The target is Escherichia coli antigen 43 (Ag43), the CP4-44 prophage autotransporter.

Target sequence: MNAGGKASDVTQNTGGALVTSTAATVTGTNRLGAFSVVAGKADNVVLENGGRLDVLSGHTATNTRVDDGGTLDIRNGGAATTVSMGNGGVLLADSGAAVSGTRSDGKAFSIGGGQADALMLEKGSSFTLNAGDTATDTTVNGGLFTARGGIEHWRAPPR

Starting minibinder sequence: MSKEEEEAEEQLKKFKIIREALEKKLEKVKKNPSSSREADLNFLEIILSIFYESMESNDLLKNTDEFEKTKKLREEVKKLMQ

This is the structural model for those sequences.
């Protein structure tokens, strides 16, 4: 059982900001249906308007929707799949994170194994490439792409 | 169609898009063996295992062609890691 707080029957209306991590136990309903964060696994979470989900090491998230003003932050050793990125959503991925999902245009992207493929970095989005990692097919449409040697990622500047 | 069935169909569409991209990544790994081969295979195994678990645990998803394709791809990746 995770050592975080517990909340059940949470209702997140459209535009509501959910701020939590995979250490918590949270269940409820959002505009897409039932969502849960239980035992280090998050499912069907919607992040918008200041909402945030931290996926901790050894934990997973599935079916995460990241819209304008939302942030999904995947720590080293965390994994997220079926991430749906909307315009203005922020995805942060530490070295050692494994991520797959779809871009705001519906095409697939991935981060992991020392490689980032088909990223689309729009305004408000950022990605940091660590030393020894590679990126291919990255599109920067007002987001921030940073190539660094083991340094923390940066906030996206306007383009 | 029920709400649950509509949600499953939407999930299957997303699974398909991502799985096809992972297949392309696997083909590139197989054609161009490099120092990153092991890391690429490990990444694919991680993601496909999460897909597998997600579909296996849901009656609306586990009896689908998408689940069978995911299972087959996951097994192919695991064999290449041996």
């Amino acid at each position: 059982m995770n050592a975080g707080g517990k909340a059940s029957d949470v209702t997140q209306n459209t535009g509501g900001a959910l701020v939590t991590s995979t250490a918590a136990t949270v269940t409820g309903t959002n505009r897409l249906g039932a969502f849960s964060v239980v035992a280090g696994k998050a499912d069907n979470v919607v992040l918008e308007n200041g909402g945030r989900l931290d996926v901790l090491s050894g934990h997973t998230a599935t079916n995460t929707r990241v819209d304008d003003g939302g942030t999904l932050d995947i720590r080293n050793g965390g994994a997220a799949t079926t991430v749906s990125m909307g315009n203005g959503g922020v995805l942060l991925a530490d070295s050692g994170a494994a991520v797959s999902g779809t871009r705001s245009d519906g095409k697939a992207f991935s981060i992991g194994g020392g490689q980032a493929d088909a990223l689309m970095l729009e305004k408000g989005s950022s990605f940091t490439l660590n030393a020894g990692d590679t990126a291919t097919d990255t599109t920067v449409n007002g987001g921030l792409f940073t190539a660094r040697g083991g340094i923390e990622h940066w906030r996206a500047p306007p383009r | 169609m029920s709400k649950e069935e509509e949600e499953a169909e939407e999930q299957l569409k997303k699974f398909k898009i991502i799985r096809e991209a992972l297949e392309k990544k696997l083909e590139k790994v197989k054609k161009n063996p490099s120092s990153s081969r092991e890391a690429d295979l490990n990444f694919l195994e991680i993601i496909l295992s999460i897909f597998y678990e997600s579909m296996e645990s849901n009656d609306l998803l586990k009896n689908t062609d998408e689940f069978e394709k995911t299972k087959k791809l996951r097994e192919e990746v695991k064999k290449l890691m041996q």

All structures and binding effects here come from computation rather than measurement.

## Mutant 1: Phe43→Met

Logged Phe43→Met in the binder's second helix. Predicted affinity for the target: greatly worsened. Phe43 lies across target Ala98, Val99, Ser110, Ile111 and Gly112, whereas the mutant cannot be placed reliably. A flexible methionine probably covers this strand surface less well than a flat ring. The starting design remains the current lead.

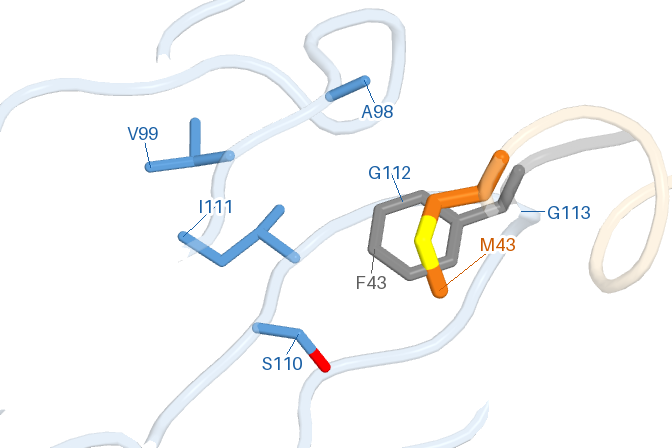
Phe43→Met, with the old side chain gray, the new one orange, and target residues including Ala98, Val99 and Ile111 blue. Each close-up shows one of several predicted models, with close polar atoms joined by dashes; the text follows the consensus of the predictions, so the two can differ.

## Mutant 2: Ala21→Phe

Within the binder's first helix, Ala21→Phe increases predicted affinity. Alanine only grazes target Ala108, while phenylalanine rests against it and reaches Phe109, Ser110, Asp117 and Ala118. The ring appears to cover surface that a methyl group leaves open. The replacement is kept.

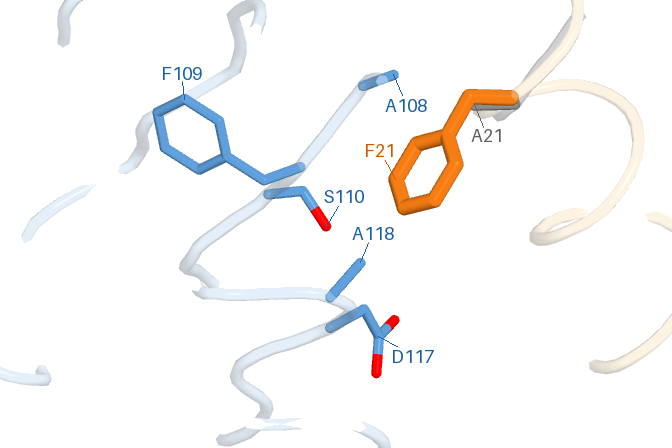
Ala21→Phe beside target Ala108, Phe109, Ser110, Asp117 and Ala118.

## Mutant 3: Phe43→Tyr

With Phe43→Tyr, predicted binding is about equal to that of the current lead. Tyrosine preserves the ring's contacts and adds target Val99, including a hydrogen bond to its backbone. That bond may only repay the cost of removing water from the hydroxyl. Phe43 stays.

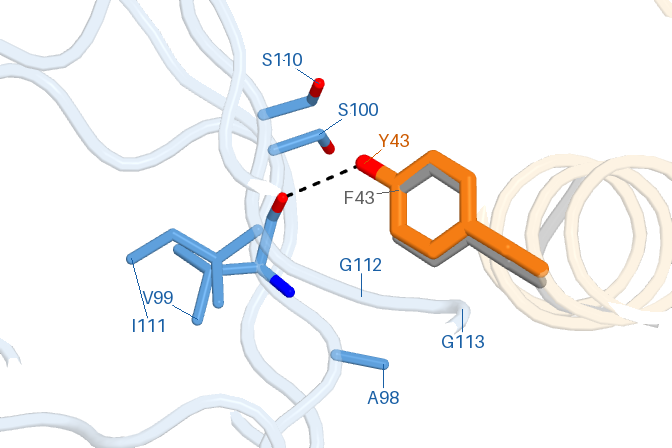
Phe43→Tyr against target Ala98 to Ser100 and Ser110 to Gly113.

## Mutant 4: Gln11→Arg

Logged Gln11→Arg in helix 1. Computed affinity: improved. Both side chains contact target Asn63, but arginine also forms a salt bridge with target Asp43. This pairing of opposite charges plausibly explains the gain, and Arg11 joins the current lead.

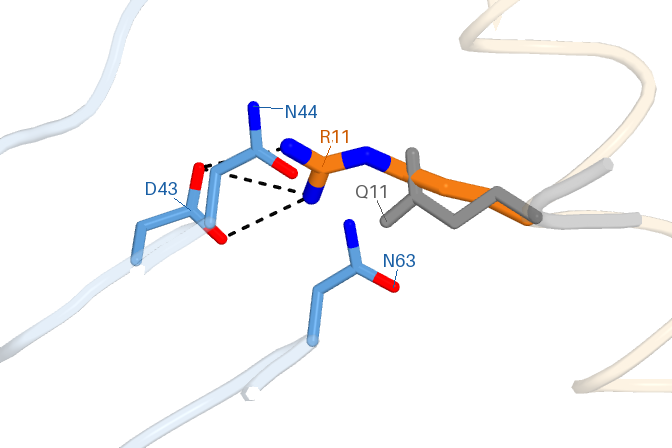
Gln11→Arg near target Asp43, Asn44 and Asn63.

## Mutant 5: Glu7→Tyr

In helix 1, Glu7→Tyr leaves expected affinity essentially unaltered. Glutamate skims target Leu32, Asn44 and Asn63; tyrosine lies along the target's Arg31 to Gly33 and hydrogen-bonds to the Arg31 backbone. Binder Lys14 meanwhile trades contact with target Thr82 for a hydrogen bond to Thr102. The new contacts bring no evident benefit, so Glu7 stays.

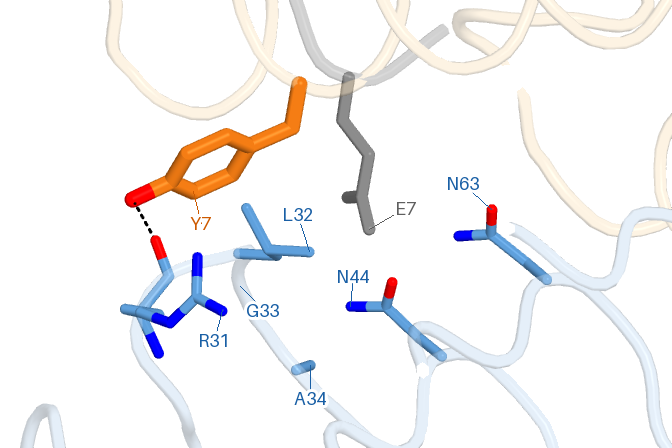
Glu7→Tyr beside target Arg31, Leu32 and Gly33.

## Mutant 6: Ser36→Asn

Modelled binding for Ser36→Asn roughly matches the current lead's. This helix 2 serine only brushes target Gln115, and asparagine finds no lasting partner, so little seems to be at stake. Ser36 is retained.

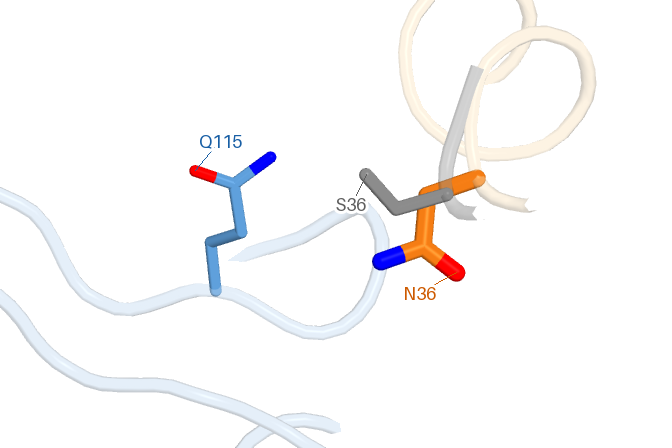
Ser36→Asn near target Gln115.

## Mutant 7: Phe21→His

Logged Phe21→His. Predicted affinity: maintained. Histidine keeps target Ala108 and Phe109 and hydrogen-bonds to Ser110, but gives up Asp117 and Ala118. Binder Ile17 also gains contact with target Ala108. These gains may offset the smaller ring's reduced coverage. The current lead keeps Phe21.

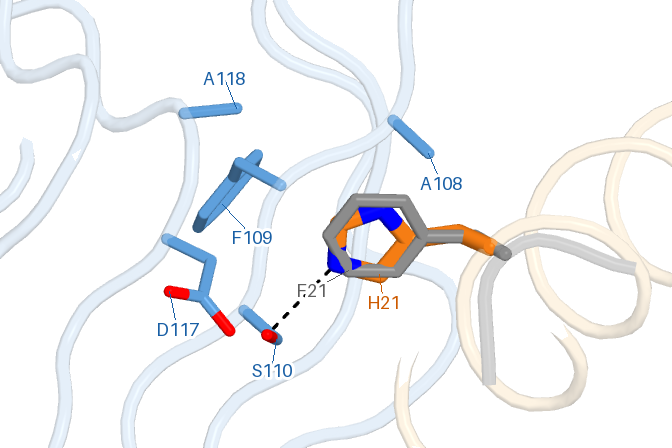
Phe21→His beside target Ala108, Phe109 and Ser110.

## Mutant 8: Lys3→His/Ser54→His

Together, Lys3→His/Ser54→His make little difference to computed affinity. In helix 1, Lys3 grazes target Arg31, Leu32 and Gly33, and histidine grazes just the latter two. In helix 2, His54 settles against target Thr62, which serine scarcely reaches. Neither replacement is carried forward.

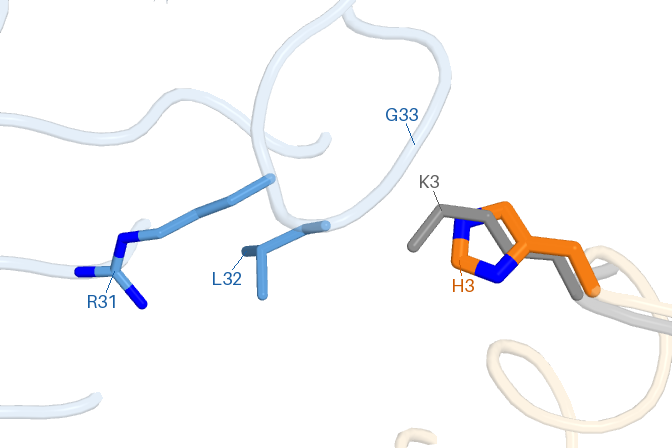
Lys3→His near target Arg31, Leu32 and Gly33.

## Mutant 9: Lys14→Phe/Phe21→His

Predicted binding for Lys14→Phe/Phe21→His is far worse than that of the current lead. Lys14, in helix 1, contacts target Thr82 and hydrogen-bonds to Ser84, despite the nearby positive charge of target Arg65. The mutant has no dependable bound arrangement. Since His21 alone is tolerated, suspicion falls on Phe14, which is bulky and cannot make that bond, although a combined effect is possible. Both are dropped.

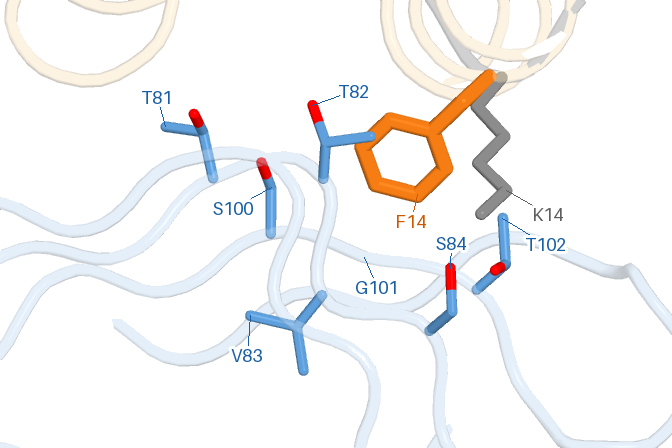
Lys14→Phe, laid onto the earlier design's pose, near target Thr82, Ser84 and Thr102.

## Mutant 10: Ile18→Tyr

Logged Ile18→Tyr in helix 1. Expected affinity: sharply reduced. Isoleucine fits against target Thr82, Ser100 and Gly101, while tyrosine leaves the binder's placement uncertain. The helix probably sits too close to the target here to admit a long aromatic side chain. Ile18 stays.

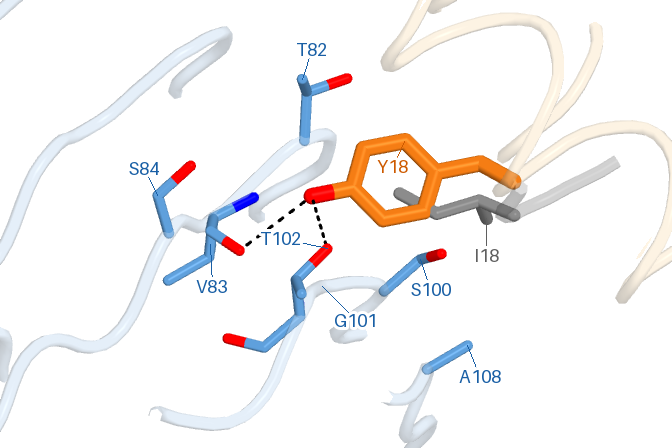
Ile18→Tyr among target Thr82, Ser100, Gly101 and Thr102.

## Mutant 11: Ile17→Trp/Phe21→Asn

Within helix 1, Ile17→Trp/Phe21→Asn greatly decreases predicted affinity. Beforehand, Ile17 lightly touches target Thr102, Gly106 and Ala108, and Phe21 covers the patch around target Phe109; afterwards, no convincing complex emerges. Tryptophan may crowd the interface, or asparagine may forfeit the ring's packing, but neither is tested alone. The pair is set aside.

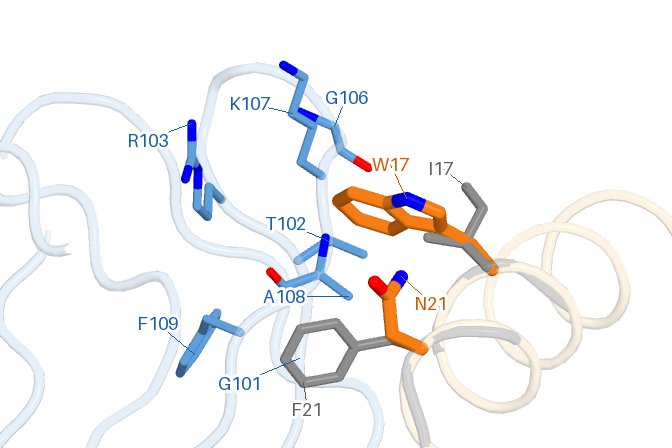
Ile17→Trp/Phe21→Asn, laid onto the earlier design's pose, near target Thr102, Gly106, Ala108 and Phe109.

## Mutant 12: Arg11→Met

With Arg11→Met, modelled binding is weaker than the current lead's. Methionine still meets target Asn63 but loses the Asp43 salt bridge, and binder Lys14 slips off target Thr82. Neutral glutamine and methionine both trail arginine, suggesting that charge matters here. Arg11 remains.

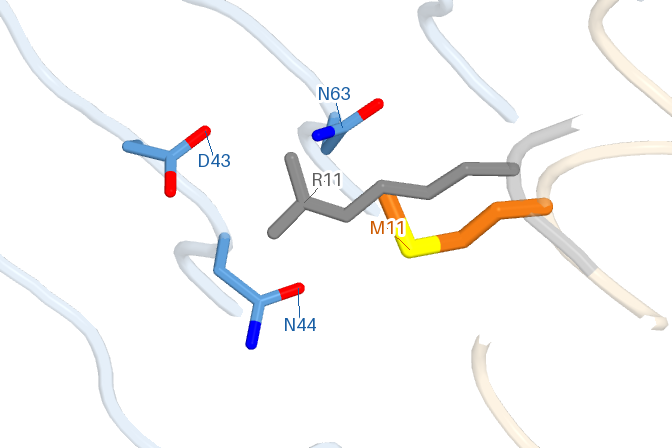
Arg11→Met near target Asp43, Asn44 and Asn63.

## Mutant 13: Asp40→Val

Logged Asp40→Val in helix 2. Predicted affinity: improved. Either residue makes only glancing contact with target Gly113 and Gln115, though binder Glu7 now rests against target Leu32. The local contacts do not explain the gain; removing an unpaired charge at the interface edge is one possibility. Val40 is carried forward.

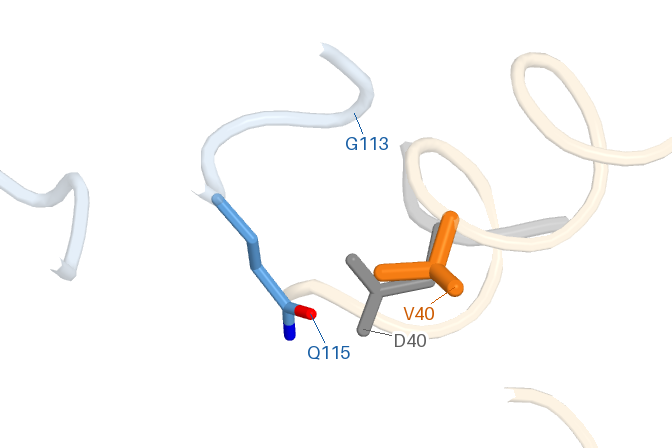
Asp40→Val beside target Gly113 and Gln115.

## Mutant 14: Phe15→Leu/Phe51→Gln

Within the binder, Phe15→Leu/Phe51→Gln raises computed affinity. Leu15, in helix 1, nestles against target Thr82, which phenylalanine hardly meets. Gln51, in helix 2, preserves contact with target Thr81 and adds a hydrogen bond to Ser100. Binder Lys3 and Ser54 gain contacts with target Arg31 and Thr62 respectively, while binder Ile18 loses target Ser100.

Smaller or more polar side chains may suit this hydroxyl-rich surface, but the credit cannot be divided between the replacements. Both enter the current lead.

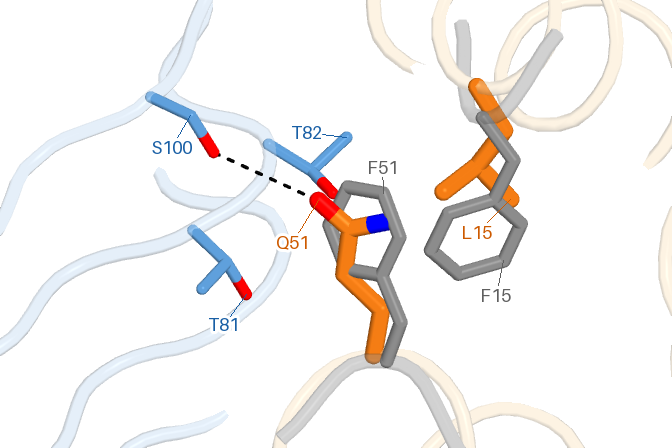
Phe15→Leu/Phe51→Gln against target Thr81, Thr82 and Ser100.

## Mutant 15: Ala39→Gly

Expected binding for Ala39→Gly is about level with the current lead's. Removing this helix 2 methyl group loosens contact with target Gly113. Binder Ser36 gains a hydrogen bond to target Gln115, while binder Lys3 loses its packing and backbone hydrogen bond with target Arg31. These shifts may cancel, and Ala39 stays.

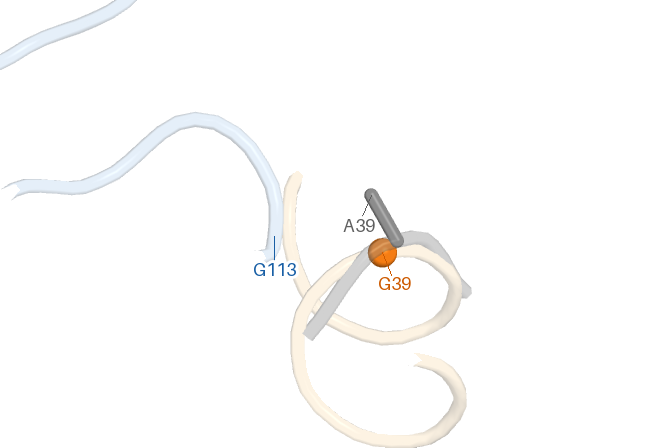
Ala39→Gly beside target Gly113.

## Mutant 16: Phe43→Tyr

Logged Phe43→Tyr, now on the updated lead. Predicted affinity: maintained. Both rings cover target Ala98, Val99 and Ser110 to Gly112, and tyrosine's hydrogen bond to the Val99 backbone again brings no clear advantage. The ring itself appears to be what counts. Phe43 is retained.

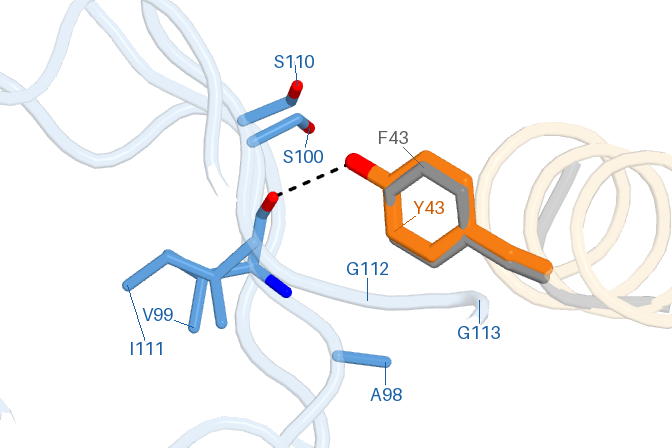
Phe43→Tyr with target Ala98 to Ser100 and Ser110 to Gly113.

## Mutant 17: Ile47→Arg/Ile50→Asn

In helix 2, Ile47→Arg/Ile50→Asn severely lowers modelled affinity. Ile47 lies against target Thr81, Ala98, Val99 and Ser100, whereas arginine offers only a hydrogen bond to Thr81. Asn50 keeps isoleucine's contact with target Thr81 but loses Thr60. Binder Phe43 gains target Gly113, but binder Lys3 and Ser54 lose their hold on target Arg31 and Thr62. Lost nonpolar packing is the likely cause, though neither replacement is isolated. Both are dropped.

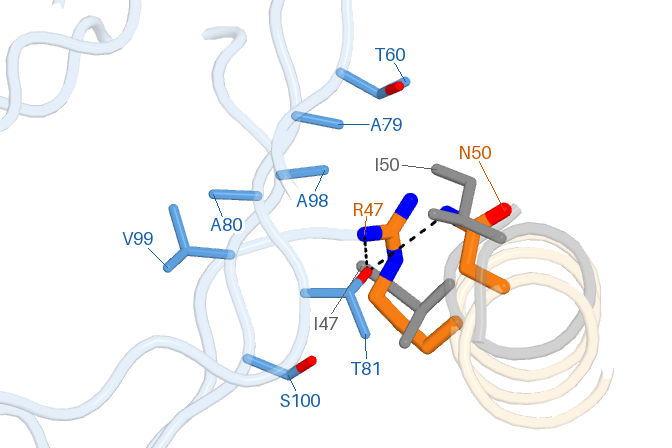
Ile47→Arg/Ile50→Asn near target Thr60, Thr81 and Ala98 to Ser100.

## What the predictions favor

The best design overall is mutant 14, carrying Gln11→Arg/Phe15→Leu/Ala21→Phe/Asp40→Val/Phe51→Gln. It is predicted to bind far better than the start, with a confidently modelled interface.

Final sequence: MSKEEEEAEERLKKLKIIREFLEKKLEKVKKNPSSSREAVLNFLEIILSIQYESMESNDLLKNTDEFEKTKKLREEVKKLMQ

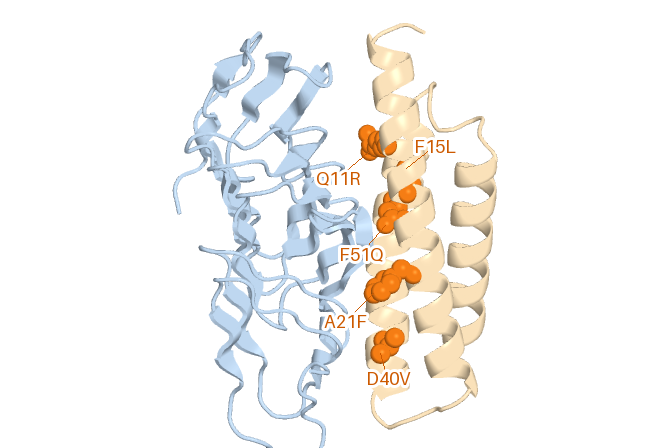
The final complex, with the target pale blue, the binder pale orange, and side chains that differ from the start as orange spheres.

The predictions favor two helices laid against the target's strands, with rings at binder positions 21 and 43. Phenylalanine or histidine serves at 21, beside target Phe109, and phenylalanine or tyrosine at 43, over target Ala98 and Ile111. Isoleucines at 18, 47 and 50 supply compact nonpolar packing.

Around this core, the favored polar residues have specific partners: binder Arg11 with target Asp43, and binder Lys14 with target Ser84. Binder Lys25 pairs with target Gln115 and Asp117, although it is never varied. Valine is preferred to aspartate at 40, and Leu15 with Gln51 to a pair of phenylalanines.

The predictions argue against methionine at 11 or 43, tyrosine at 18, and the pairs Phe14/His21, Trp17/Asn21 and Arg47/Asn50. The replacements tried at 3, 7, 36, 39 and 54 change little, and an added hydrogen bond does not by itself ensure stronger predicted binding.